Mutating a nanobody against a bacterial acylphosphatase

The surface this nanobody covers is largely helical: one long helix, the end of a second, and adjoining loops of an acylphosphatase from a Planctomycetaceae bacterium. All structures and effects described here come from computation, and none has been measured in an experiment.

Target sequence: MTNSKKAMNVIRNRVIFTGRVQGVGFRYATNMQARSYRVGGYVRNLQDGTVELVIEGEREEVAWFIASVQERMTGVIKETNKTIEVASGEFAEFSVLY

Starting nanobody: DVQLVESGGGLVQPGGSLRLSCAASGDISSLLGVGWYRQAPGKQRELVATIFSSGITTYADSVKGRFTISRDNAKNTVYLQMNSLRPEDTAVYYCNALSSGSPINRKSYWGQGTLVTVSS

This is the structural model for those sequences.
Amino acid sequence: MTNSKKAMNVIRNRVIFTGRVQGVGFRYATNMQARSYRVGGYVRNLQDGTVELVIEGEREEVAWFIASVQERMTGVIKETNKTIEVASGEFAEFSVLY
Amino acid sequence: DVQLVESGGGLVQPGGSLRLSCAASGDISSLLGVGWYRQAPGKQRELVATIFSSGITTYADSVKGRFTISRDNAKNTVYLQMNSLRPEDTAVYYCNALSSGSPINRKSYWGQGTLVTVSS
């Protein structure tokens, strides 16, 4: 029996959003948006007033998901700073960390 | 089904400008958005600009302020205006479209790519 599972090119991006991004429903909106993409990870507020998004998935899913968050939260985001990291495959779902 | 055809690539001097076009045909009414990716030799593909059906645009930090994505709905064409070009902008540029819908039903479409070379 051949293994029909294909290796997935899963990537991880760490994204820091700056601007008026806390106290505006950012984490909730991001979590709702994540349901439309094949992604896992989390979103949380940081003490410096930014929002951190850690996201894993196929490259194109991750890229479009981040862009869709920027679209939905247009007007409150000043900068989006993305760092590419080694994916662990640890995230089964997307969640909000409080 | 959606077909995407890029055009407008070429050789340009540093500091110059170039306008890429992505002509879309087929059933384009369901597209969530259109984006431009680029891939330089030895690098991973990078999404540099998007335009959503809402008209909202997004940009990678590396191109913000220099590149502008726009759409002409009458021509079903998305443009990437690239100004103040630098050698590091040298890449194959790909048009990419994403249909709306659930993750299971959503489709991704790609053009063939157009080469941009920024060199003196």

Residues are numbered sequentially along each chain, not by an antibody convention. The long helix presents target Glu60, Glu61, Trp64, Ala67 and Glu71 to the nanobody's framework, CDR2 and CDR3, while CDR3 also reaches target Ser36, Tyr37 and Arg38. Every mutation is in the binder. Each mutant is built on and compared with the baseline, the best design so far.

(1) Thr50Ser with Arg106Gln underperforms severely in silico. In the baseline, Thr50 of CDR2 rests against target Trp64, and Arg106 of CDR3 forms a salt bridge with target Glu61 and a hydrogen bond to the backbone of Ser36. The mutant has no reliably predicted binding mode. Serine removes a methyl group and glutamine a charge, and either loss could be responsible.

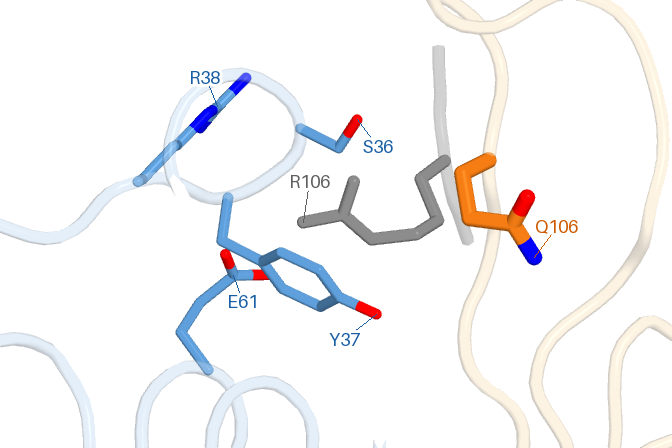
Arg106Gln on the baseline pose near target Ser36, Tyr37, Arg38 and Glu61, with the old side chain gray, the new one orange and target residues blue. Throughout, dashed lines are the polar contacts of just the one model drawn; some don't hold up in repeat predictions, and the text doesn't count them.

(2) Leu32Glu, in CDR1, is expected to help. Leucine and glutamate alike only graze target Tyr37, and binder Gln44 loses its hydrogen bond to target Arg59, so the contacts do not explain the gain. This mutant becomes the baseline.

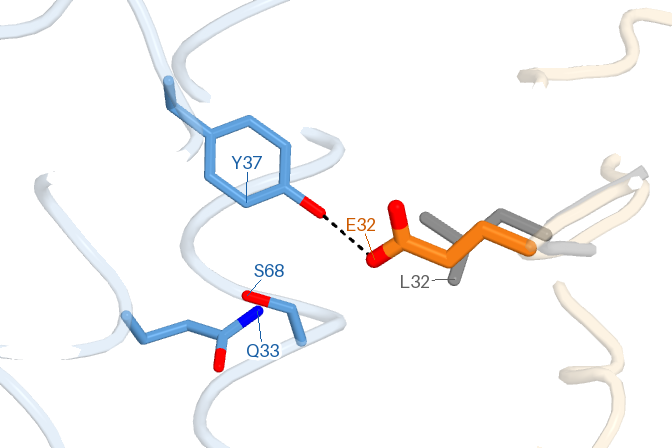
Leu32Glu beside target Gln33, Tyr37 and Ser68.

(3) Gly35Lys, Asn96Tyr and Pro103Thr together are expected to hurt badly. Gly35 of CDR1 lies at the edge of target Trp64, to which Asn96 of CDR3 hydrogen-bonds. Pro103, also in CDR3, lies against target Arg35, Ser36 and Tyr37, and its backbone hydrogen-bonds to Arg38. The mutant cannot be placed with confidence. Two larger side chains may crowd the tryptophan, although the change at 103 could also matter.

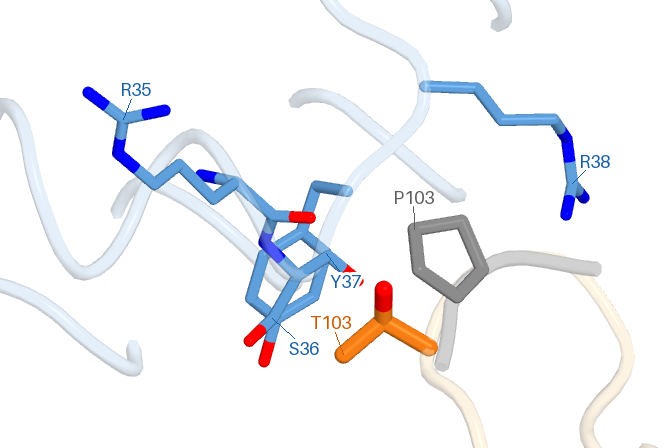
Pro103Thr on the baseline pose, with target Arg35, Ser36, Tyr37 and Arg38.

(4) The combination of Thr58Phe, Leu98Tyr and Arg106Tyr greatly underperforms in silico. Thr58 of CDR2 only brushes target Ala67 and Gln70, but Leu98 of CDR3 sits against Trp64 and Arg106 pairs with Glu61. No dependable complex is predicted. The three new rings may be hard to accommodate, and tyrosine cannot replace arginine's charge.

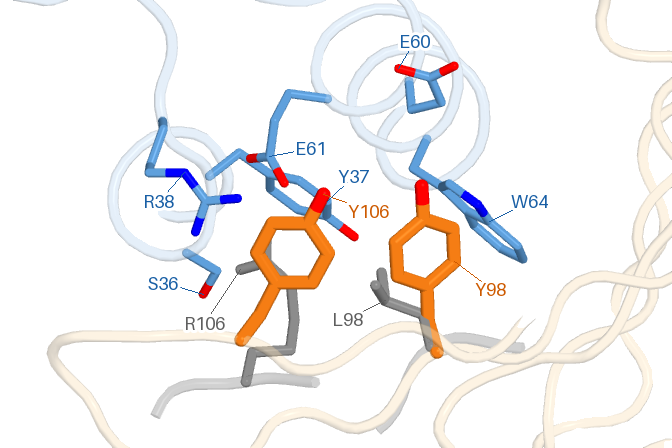
Arg106Tyr and Leu98Tyr on the baseline pose, with target Ser36, Tyr37, Arg38, Glu60, Glu61 and Trp64.

(5) With Thr50Met and Pro103Tyr, the design is expected to be hurt considerably. Methionine extends the contact at 50 from target Trp64 to Ala63 and Ala67. Tyr103 lies along target Ser36, Tyr37 and Arg38, its backbone now bonding to that of Ser36 instead of to Arg38. Meanwhile binder Ile56 loses target Thr74, and binder Glu32 comes close to the like-charged target Glu71. The larger residues may gain their contacts at the expense of the surrounding fit.

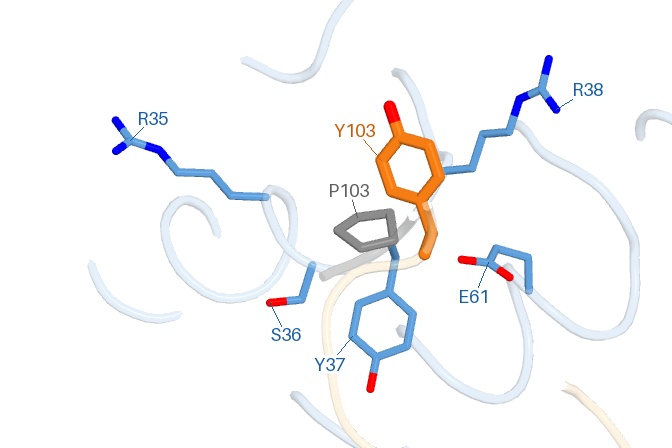
Pro103Tyr with target Arg35, Ser36, Tyr37, Arg38 and Glu61.

(6) Asn96Gly with Leu98Ile underperforms the baseline in silico. Isoleucine keeps the contact with target Trp64, but glycine gives up the hydrogen bond to it and scarcely reaches the ring. New hydrogen bonds, from binder Tyr37 to Trp64 and from binder Gln44 to target Arg59, do not compensate. A gap at 96 is a plausible cause, as is the altered branching at 98.

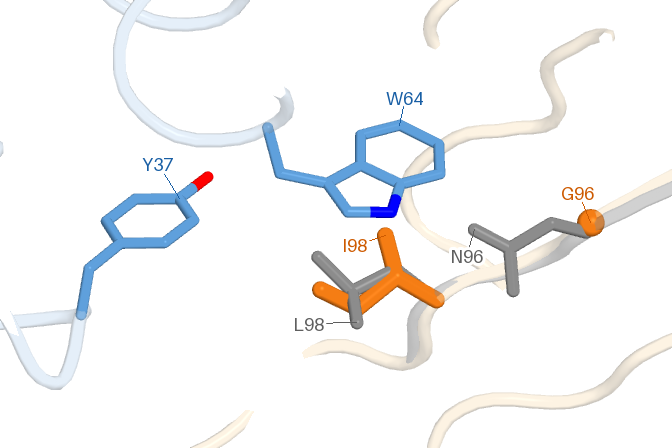
Leu98Ile and Asn96Gly near target Tyr37 and Trp64.

(7) Two CDR2 mutations, Ser54Gly and Ile56Thr, are expected to hurt substantially. Glycine lacks the hydroxyl with which Ser54 hydrogen-bonds to target Glu71, and it makes no persistent contact. Threonine still meets Glu71 but, being shorter than isoleucine, loses target Thr74. Together they appear to loosen the hold on this end of the helix.

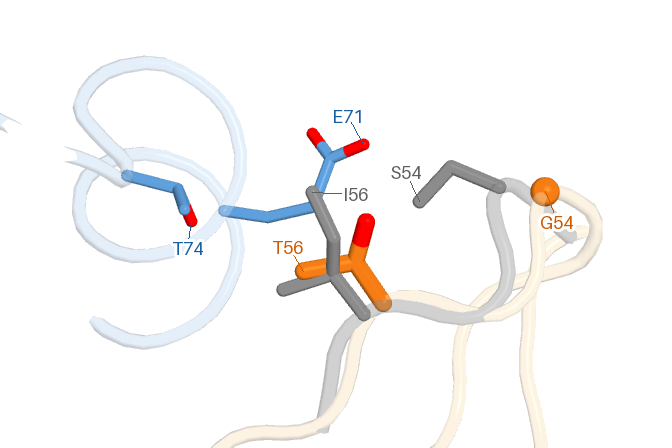
Ile56Thr and Ser54Gly with target Glu71 and Thr74.

(8) The mutant carrying Glu32Leu, Ser54Pro and Thr58Glu underperforms in silico by a wide margin. Its position on the target is uncertain. Restoring leucine undoes the earlier gain, but the starting design bound in the model with that residue, so the other two mutations are likelier causes. Proline removes the hydroxyl that bonds to target Glu71, and Glu58 would put a negative charge near the same acidic residue.

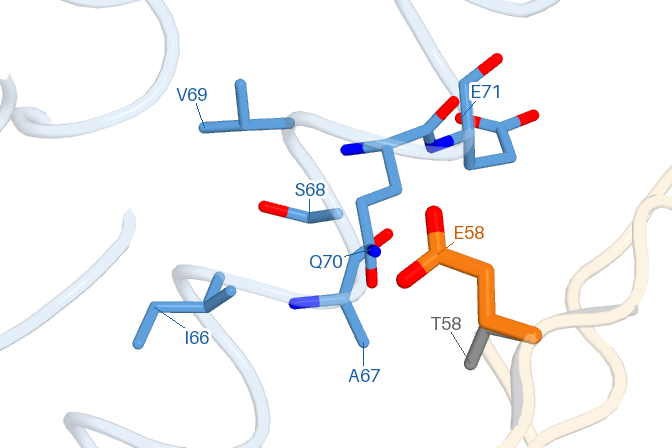
Thr58Glu on the baseline pose, beside target residues Ile66 through Glu71.

(9) Arg106Lys on its own is expected to hurt. Lysine preserves the hydrogen bond to the backbone of target Ser36 but loses the salt bridge with Glu61 and the contact with target Tyr37. An unfavorable approach to the positive target Arg38 also disappears, evidently without offsetting these losses. In this baseline, arginine's longer reach and broad guanidinium group seem to matter as well as its charge.

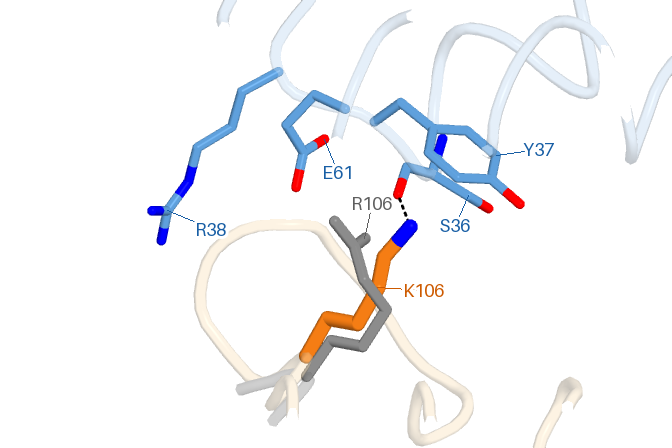
Arg106Lys with target Ser36, Tyr37, Arg38 and Glu61.

(10) Pairing Gly33Asn with Pro103Ile is expected to hurt severely. Gly33 of CDR1 just touches target Trp64, and Pro103 fits against the stretch from target Arg35 to Arg38. The prediction yields no trustworthy arrangement. Asparagine may intrude where glycine left room, or isoleucine may reshape CDR3; the pair cannot distinguish these possibilities.

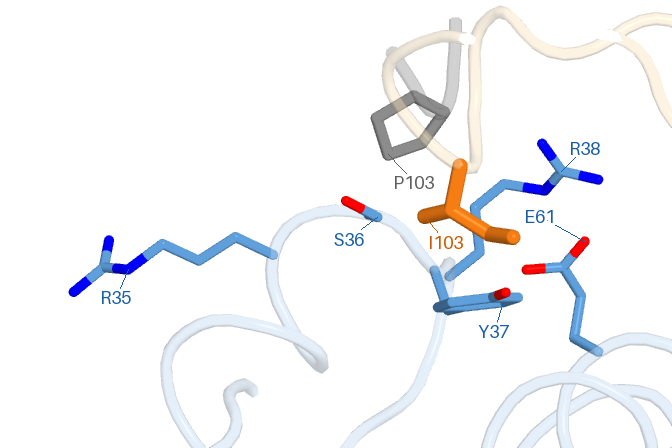
Pro103Ile on the baseline pose, with target Arg35, Ser36, Tyr37, Arg38 and Glu61.

(11) Thr58Phe combined with Pro103Gly strongly underperforms in silico. Again there is no reliable complex to inspect. Glycine removes the ring that lay against target Arg35, Ser36 and Tyr37 and makes the loop more flexible. Phenylalanine, also present in mutant 4, may be too bulky beside target Ala67 and Gln70, but it is never tested alone.

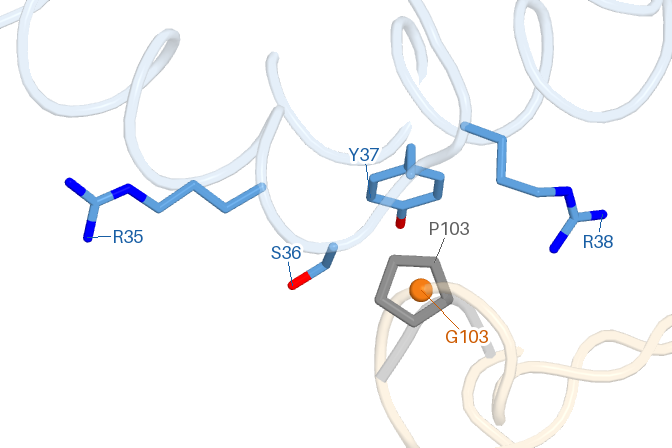
Pro103Gly with target Arg35, Ser36, Tyr37 and Arg38.

(12) Asn96Arg with Pro103Val outperforms the baseline in silico. Arg96 trades asparagine's hydrogen bond for packing against target Trp64 and takes over the salt bridge with Glu61 from binder Arg106. Arginine suits such a site, having a long stem for the ring and a charged tip for the carboxylate. Val103 lies against target Ser36, Tyr37 and Arg38, without proline's backbone hydrogen bond. Binder Tyr37, in the framework, now meets Trp64 and hydrogen-bonds to the backbone of target Glu60. Neither mutation can be credited separately, and both enter the baseline.

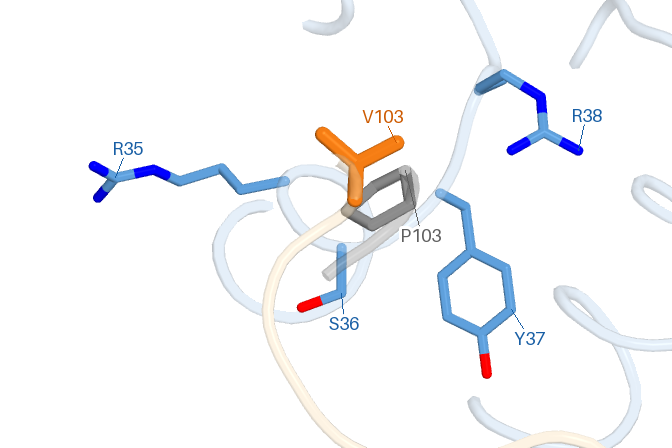
Pro103Val with target Arg35, Ser36, Tyr37 and Arg38.

(13) Thr58Ile, Ile104Ala and Arg106Lys are together expected to help. Isoleucine, with a nonpolar group in place of threonine's hydroxyl, widens the contact at 58 from target Ala67 to Gln70 and Glu71. Position 104 of CDR3 has no lasting target contact before or after. Lys106 stays against target Ser36 but loses arginine's packing and hydrogen bond with target Tyr37. Lysine may cost less here than in mutant 9 because Arg96 now pairs with Glu61. All three mutations are carried forward.

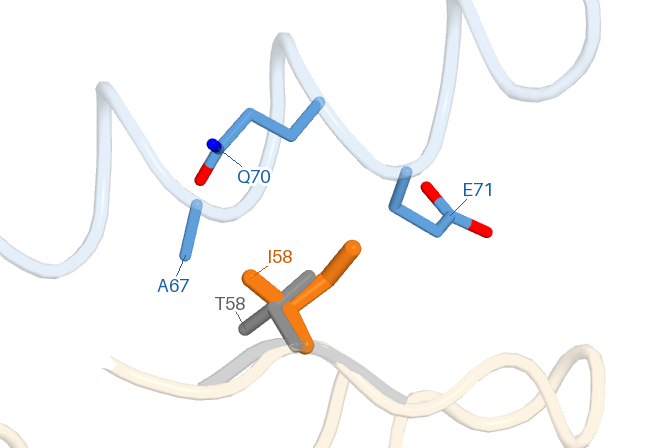
Thr58Ile with target Ala67, Gln70 and Glu71.

(14) Thr50Glu alone underperforms markedly in silico. Glutamate keeps the contact with target Trp64 and adds a hydrogen bond to it, and binder Arg96 gains one to the backbone of target Glu60. However, binder Phe52 loses Trp64 and binder Ile58 loses target Glu71. The longer, charged side chain probably disturbs its neighbors' packing, and shielding a carboxylate from water is costly.

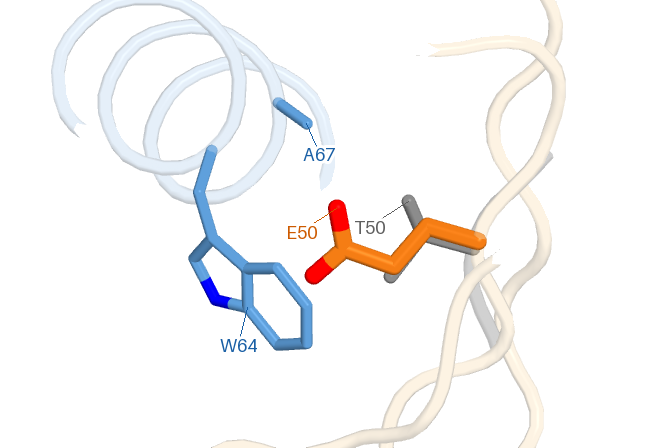
Thr50Glu with target Trp64 and Ala67.

(15) A large loss is expected from Glu32Gln, Thr50Val and Phe52Pro, which together hurt the design. Glu32 by now hydrogen-bonds to target Tyr37 and Trp64; glutamine keeps the first bond, switches to the backbone of Trp64 and touches Ser68. Val50 still meets Trp64. But where Phe52 of CDR2 spans target Trp64, Ala67, Ser68 and Glu71, proline reaches only Ala67. The binder shifts, and hydrogen bonds rearrange elsewhere. Loss of the aromatic ring is the likeliest cause.

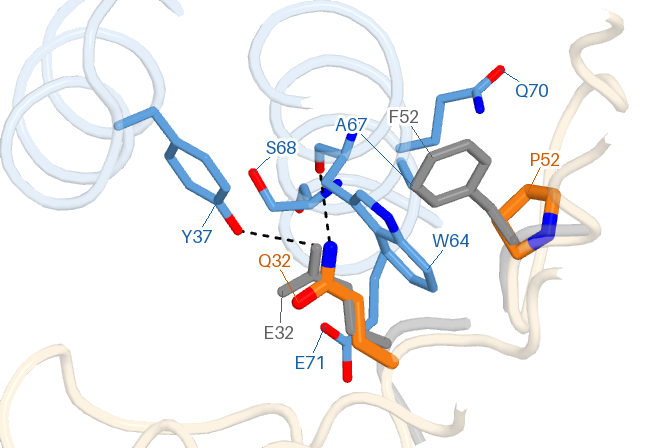
Glu32Gln and Phe52Pro, with the baseline laid onto the mutant's pose, near target Tyr37, Trp64, Ala67, Ser68, Gln70 and Glu71.

(16) The single mutation Phe52Leu is expected to hurt greatly. With leucine in place of the ring that covers target Trp64, Ala67, Ser68 and Glu71, no convincing binding mode is found. Hydrophobicity alone appears insufficient here: the site seems to need phenylalanine's broad, flat face.

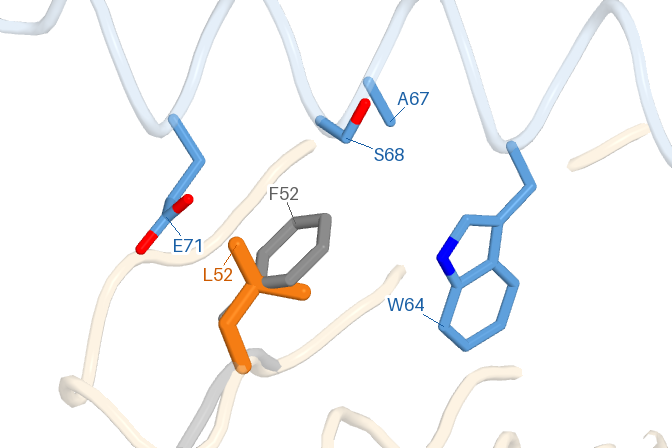
Phe52Leu on the baseline pose, with target Trp64, Ala67, Ser68 and Glu71.

The best design overall is mutant 13, which carries Leu32Glu, Thr58Ile, Asn96Arg, Pro103Val, Ile104Ala and Arg106Lys. It far outperforms the starting nanobody in silico, and its interface is predicted with confidence.

Final nanobody: DVQLVESGGGLVQPGGSLRLSCAASGDISSLEGVGWYRQAPGKQRELVATIFSSGITIYADSVKGRFTISRDNAKNTVYLQMNSLRPEDTAVYYCRALSSGSVANKKSYWGQGTLVTVSS

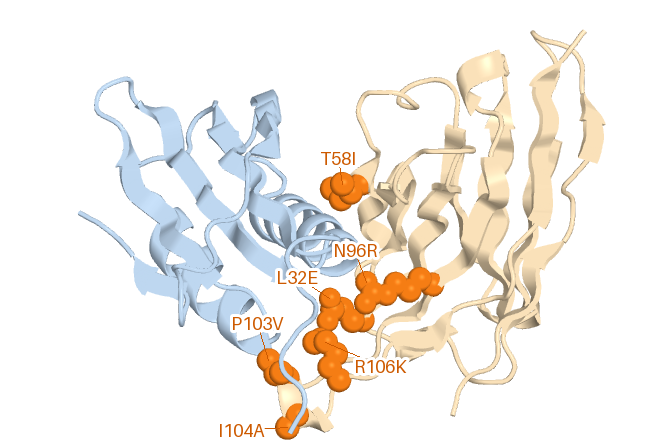
The final complex, with the target pale blue, the binder pale orange and the side chains that differ from the start as orange spheres.

The predictions favor a binder that encloses target Trp64, with an aromatic ring at 52, a compact, uncharged threonine at 50 and leucine at 98. Further along the helix, they favor a hydroxyl at 54 for target Glu71, flanked by isoleucines at 56 and 58. The acidic end of the helix suits arginines: framework Arg45 for target Glu60, and Arg96 for Glu61. At the rim, the favored design has Glu32 hydrogen-bonding to target Tyr37 and Trp64, and a modest nonpolar valine at 103 against target Ser36, Tyr37 and Arg38.

The clearest things to avoid, each tested alone, are exchanging the ring at 52 for leucine, putting glutamate at 50, and shortening Arg106 to lysine while it is the partner of target Glu61. Mutants with several changes also argue, less directly, against enlarging the glycines at 33 and 35 or trimming positions 54 and 56. On this surface, the predictions favor added contacts that leave the packing around target Trp64 intact.